# Nanobody variants against a cobalamin B12-binding domain-containing protein from Pleosporales

Target sequence: MEQPRRGPFRLVTVNTAPERAKKVIGRMIEELDGHYKIDHVANCTKIDEVASTVREHQPEVLFSASMWTPEEVAKIHSIAKSERPVQHGPDAVVQYLLEVVPGLLDSIER

Starting nanobody, numbered sequentially along the chain: DVQLQASGGGSVQAGGSLRLSCVASQNIDRFLFMGWYRQVPGSQRERVALIIGDYTFLAGSVEGRFTISRDNAKNSIYLQMNNLKPEDSAVYYCRAYRGRSYWGQGTQVTVSS

All structures and binding outcomes were computed, and none was measured.

## CDR2 and the neighborhood of target R20

D54N+F57Y gave a candidate predicted to bind more poorly than its parent, the starting design. Binder D54 had formed a salt bridge with target R20, while binder F57 lay against target F63 and P102. The candidate could not be placed reliably, perhaps because it lost that charge or brought a hydroxyl to a nonpolar patch.

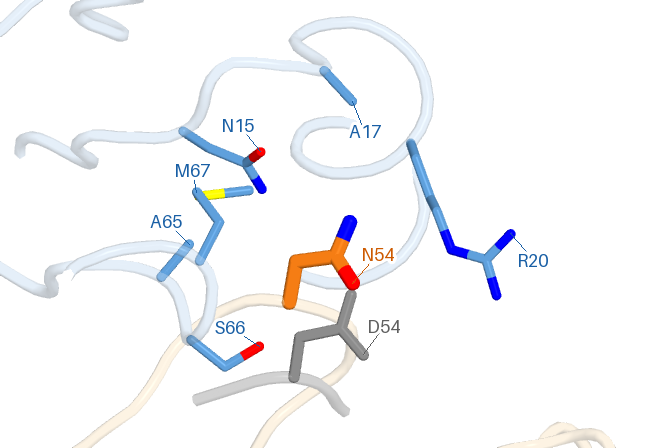
D54N near target N15, R20 and S66, with the old side chain gray, the new one orange and target residues blue. Each close-up shows one of several predicted models, with close polar atoms joined by dashes; the text goes by what most predictions agree on, which may be fewer bonds.

## The surface around target L105

With F33W+S101Y, predicted binding moved upward. The larger W33 ring in CDR1 kept the contact with target L105 and reached E31 and I108. In CDR3, Y101 replaced an unengaged serine, hydrogen-bonding to the backbone of target L105 and touching I108. Binder R95 also gained a salt bridge with target D106. This candidate became the parent.

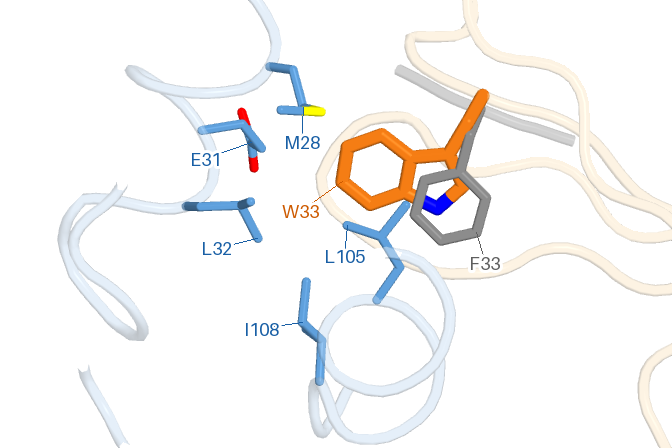
F33W beside target M28, E31, L105 and I108.

## CDR2 and the pocket at target F63

Y55F+T56H seemed to enhance predicted affinity. Binder Y55 had sat among target T13, V24, I25, F63, S64 and A65, hydrogen-bonding to N15. F55 occupied much the same pocket without that bond, and H56 met target S66, where threonine had made no lasting contact. A plain ring may have suited this largely nonpolar pocket. Both swaps were carried forward.

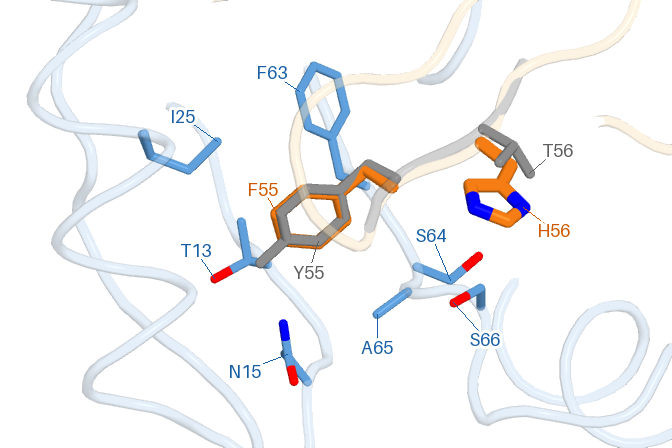
Y55F+T56H among target T13, N15, I25, F63 and S66.

## CDR1, CDR3 and the target helices

For modelled binding, L32Y+W33I was very harmful. Binder L32 had rested against target R27 and E31, and W33 against M28, E31 and L105. No dependable complex emerged. Tyrosine may have crowded the helix, or isoleucine may have covered less of it than tryptophan.

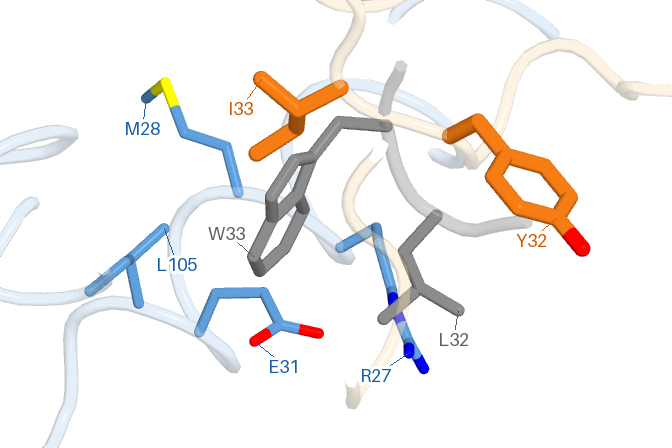
L32Y+W33I near target R27, M28, E31 and L105.

R95Y+Y101F likely made a far poorer binder than the parent. Binder R95 lost its salt bridge with target D106, and binder position 101 its hydrogen bond to the L105 backbone. The nanobody shifted, bringing Y95 against target P102 and F101 against target V101, L104 and L105, and breaking the bond from binder Y37 to target D106. The original polar contacts had probably helped fix its orientation.

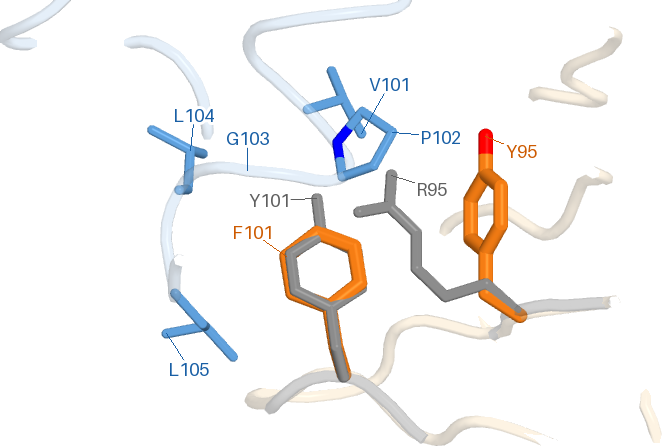
R95Y+Y101F near target V101, P102, L104 and L105, with the old binder laid onto the new pose.

Under L50M+Y97V, predicted binding fell steeply. Binder L50 had touched target P102, while Y97 hydrogen-bonded to target E31 and leaned on I108. The candidate had no trustworthy placement. Valine lacks tyrosine's reach and hydroxyl, though the more flexible methionine could also have contributed.

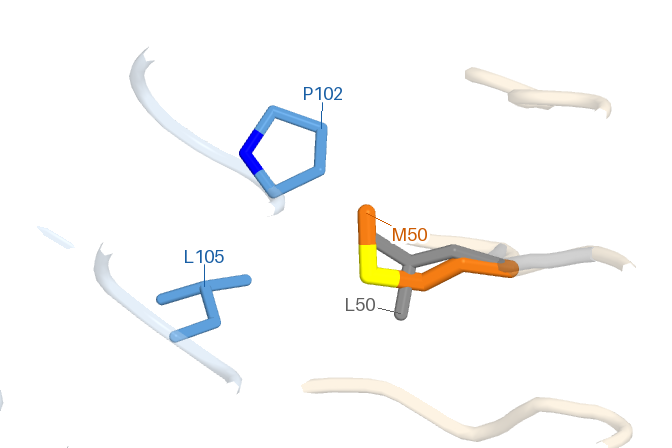
L50M near target P102 and L105, with the variant laid onto the earlier design's pose.

R30N+F31L appeared to leave predicted affinity intact. Both binder positions had only grazed target R27; N30 still did, and L31 made no persistent contact. These peripheral side chains seemed to contribute little, and the parent was retained.

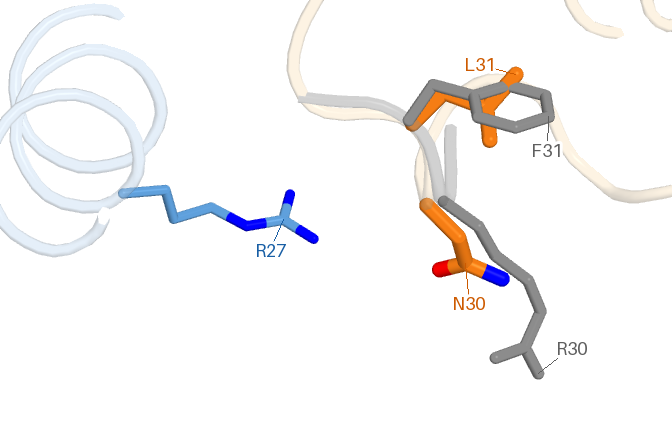
R30N+F31L beside target R27.

## The groove at target V24 and the edge at I108

For modelled binding, I52L+Y101H was beneficial. Binder position 52 moved from target L105 to V24 and M28, plausibly because leucine branches farther from the backbone. H101 hydrogen-bonded to the backbone of target I108 instead of L105. Nearby, binder L50 gained contact with target L105, and binder D54 a hydrogen bond to target N15. The swaps were not separated, and both entered the new parent.

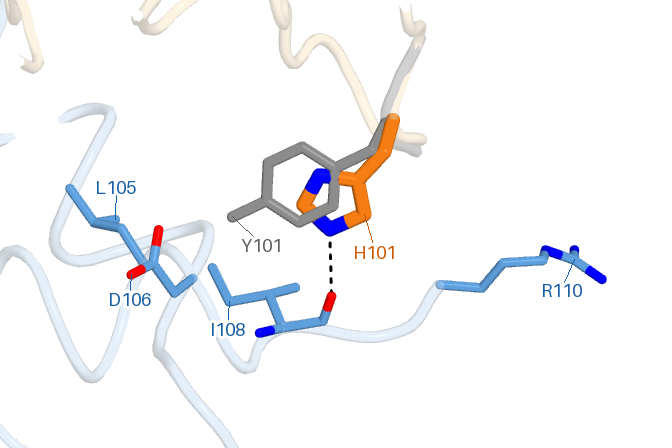
Y101H near target L105, D106, I108 and R110.

## The CDR2 pocket and its neighbors

F55Y+G99A likely yielded a poorer binder than the parent. Binder Y55 recovered the hydrogen bond to target N15 but lost contact with A21. Binder A99, like glycine, only brushed target E31 and R110. The result agreed with the earlier suggestion that the pocket preferred phenylalanine, although alanine could also have constrained CDR3.

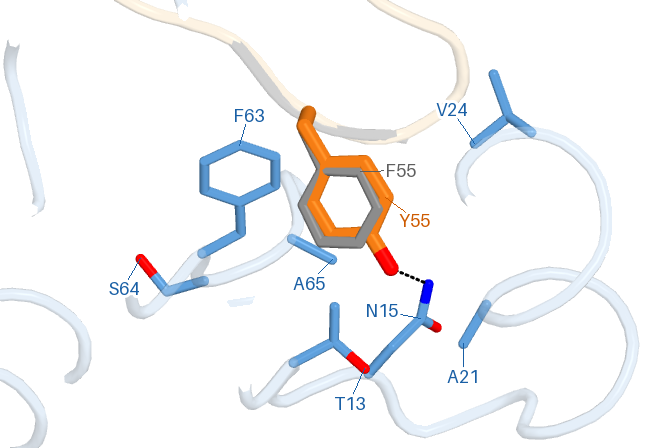
F55Y among target T13, N15, A21, V24 and F63.

F55M+H56Y sent predicted binding sharply downward. The parent's F55 had filled the pocket bounded by target A21, V24, I25 and F63, with binder H56 against target S66. The modelled arrangement became unreliable. Methionine may have been a poor substitute for a rigid ring, or tyrosine too large next door.

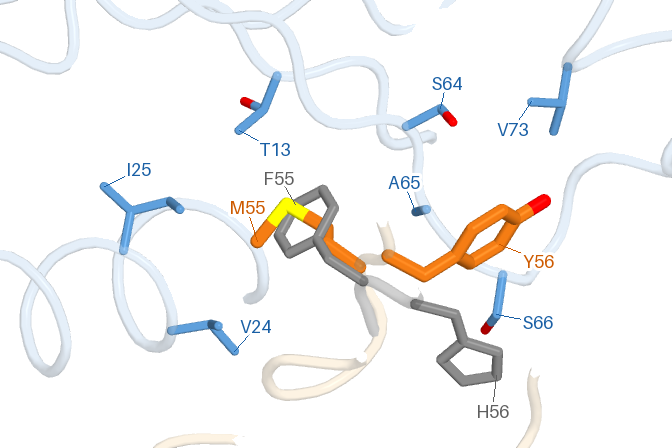
F55M+H56Y near target T13, V24, I25, A65 and S66.

W33F+H56V seemed to leave computed affinity about where it was. Binder F33 touched target L105 as tryptophan had, and V56 preserved the contact with target S66. Neither tryptophan nor histidine therefore appeared essential in this background. The parent was kept.

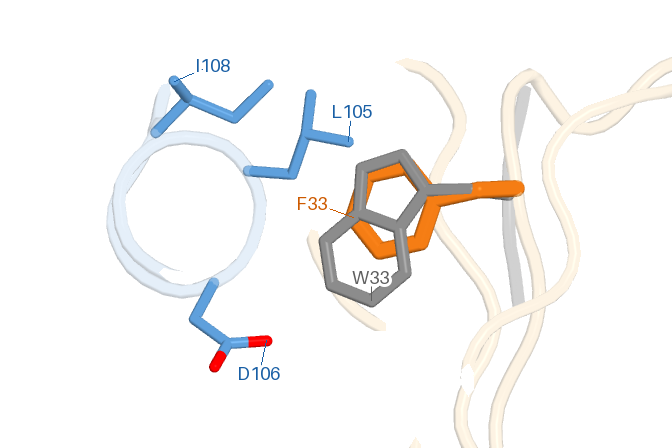
W33F beside target L105, D106 and I108.

For predicted binding, L50E+F55A was severely harmful, leaving no credible complex. Binder L50 had covered target P102 and L105, so glutamate would put a charge against nonpolar groups and near acidic target D106. Alanine would leave the pocket at target F63 mostly empty. Either could have accounted for the loss.

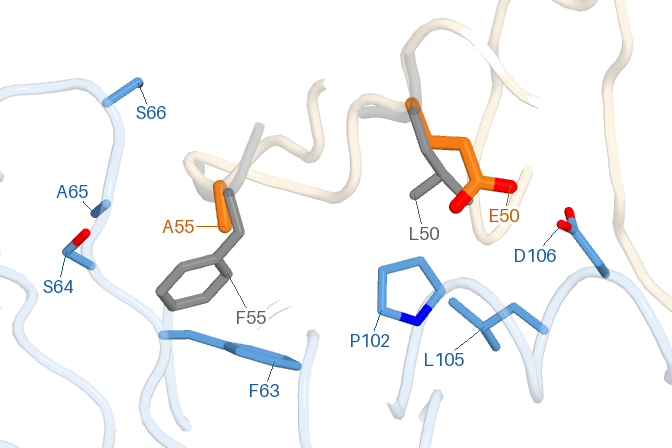
L50E+F55A near target F63, A65, P102, L105 and D106, with the variant laid onto the earlier design's pose.

## CDR1 along target R27

R30Q+L32F likely produced a much poorer binder than the parent. Binder Q30 lost a marginal contact with target R27, while F32 met target R27, M28 and E31 just as leucine had. These contacts did not explain the decline. The tolerance of N30 and the earlier loss involving Y32 tentatively implicated a ring at binder position 32.

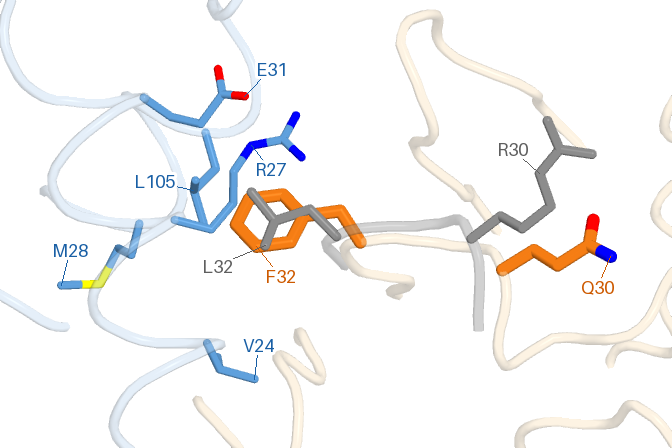
R30Q+L32F along target V24, R27, M28 and E31.

## The flanks at target R20 and R110

With D54S+G99D, predicted binding dropped markedly, and the candidate could not be positioned with confidence. Binder D54 had paired with target R20, hydrogen-bonded to N15 and, through its backbone, to S66, and touched M67. Serine, like asparagine earlier, could not supply the salt bridge. Binder D99 also introduced a charge near target E31 and R110, so the cause remained uncertain.

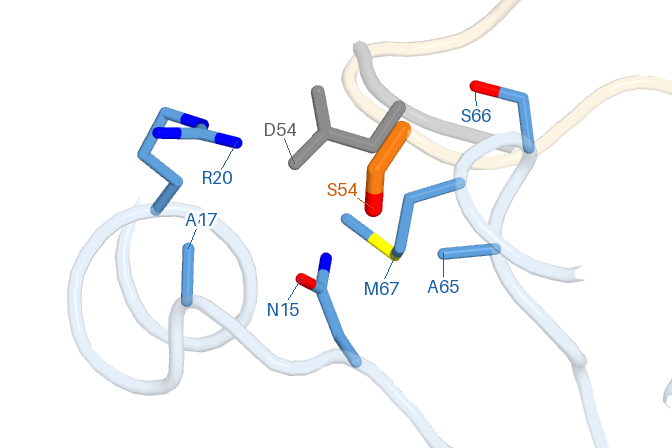
D54S near target N15, R20, S66 and M67, with the variant laid onto the earlier design's pose.

## The nonpolar center and target D106

L50Y+G99Y seemed to diminish predicted affinity. Binder Y50 kept contact with target P102 but lost L105, while Y99 settled against target R110. That peripheral gain apparently did not compensate for a poorer central fit or the loss of glycine's flexibility.

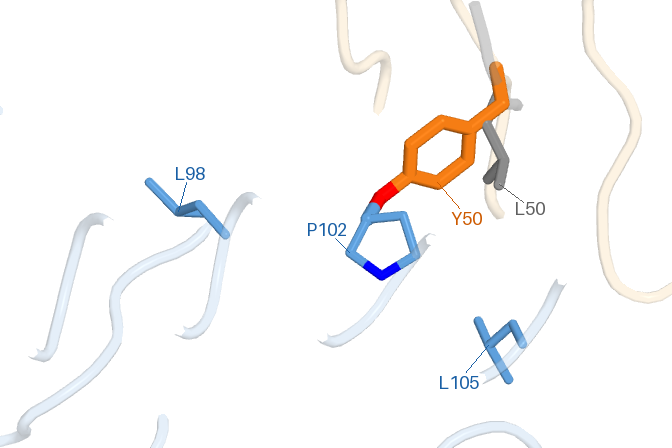
L50Y near target L98, P102 and L105.

For modelled binding, L52I+R95K was strongly harmful. Binder I52 returned to target L105, abandoning V24 and M28, and the contacts from binder L50 to target L105 and binder D54 to target N15 disappeared. Binder K95 retained the salt bridge with target D106 but lost the hydrogen bond to its backbone. Shape thus seemed to matter even when charge and hydrophobicity were conserved.

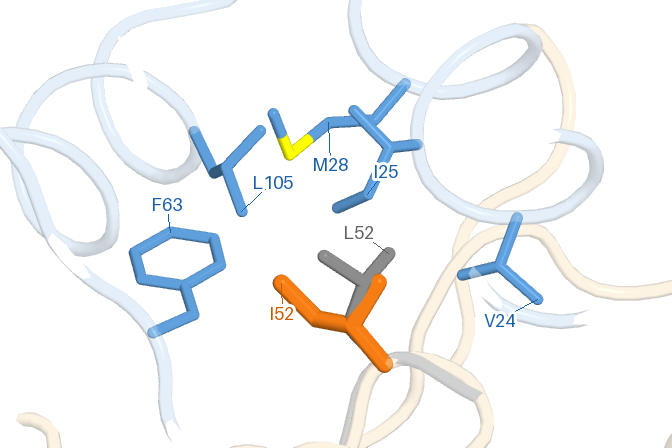
L52I among target V24, I25, M28, F63 and L105.

## The complete interface

The best design carried F33W+I52L+Y55F+T56H+S101H. It formed a confidently modelled complex and was predicted to bind far better than the starting nanobody.

Final sequence: DVQLQASGGGSVQAGGSLRLSCVASQNIDRFLWMGWYRQVPGSQRERVALILGDFHFLAGSVEGRFTISRDNAKNSIYLQMNNLKPEDSAVYYCRAYRGRHYWGQGTQVTVSS

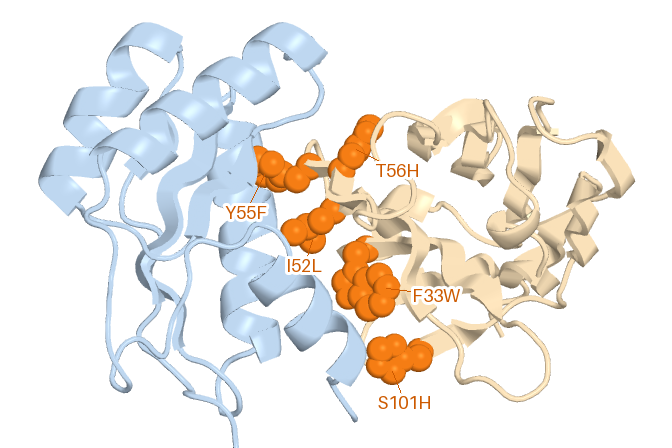
The final complex, with the target pale blue, the binder pale orange and side chains differing from the start as orange spheres.

Because swaps came in pairs, individual preferences remained inferences. The predictions favored a nonpolar center: binder F55 in the pocket at target F63 with F57 alongside, L52 against target V24 and M28, L50 over target P102 and L105, and L32 along the helix at target R27. Tryptophan or phenylalanine served at binder position 33, facing target L105.

Around this center, they favored binder D54 opposite target R20, binder R95, R47 and Y37 at target D106, binder Y97 at target E31, and a hydrogen-bonding ring such as histidine at binder position 101. Binder positions 30, 31 and 56 tolerated some change. The predictions argued against neutralizing binder D54, replacing R95, putting rings at 32 or 50, burying a charge at 50, shrinking F55 or replacing G99.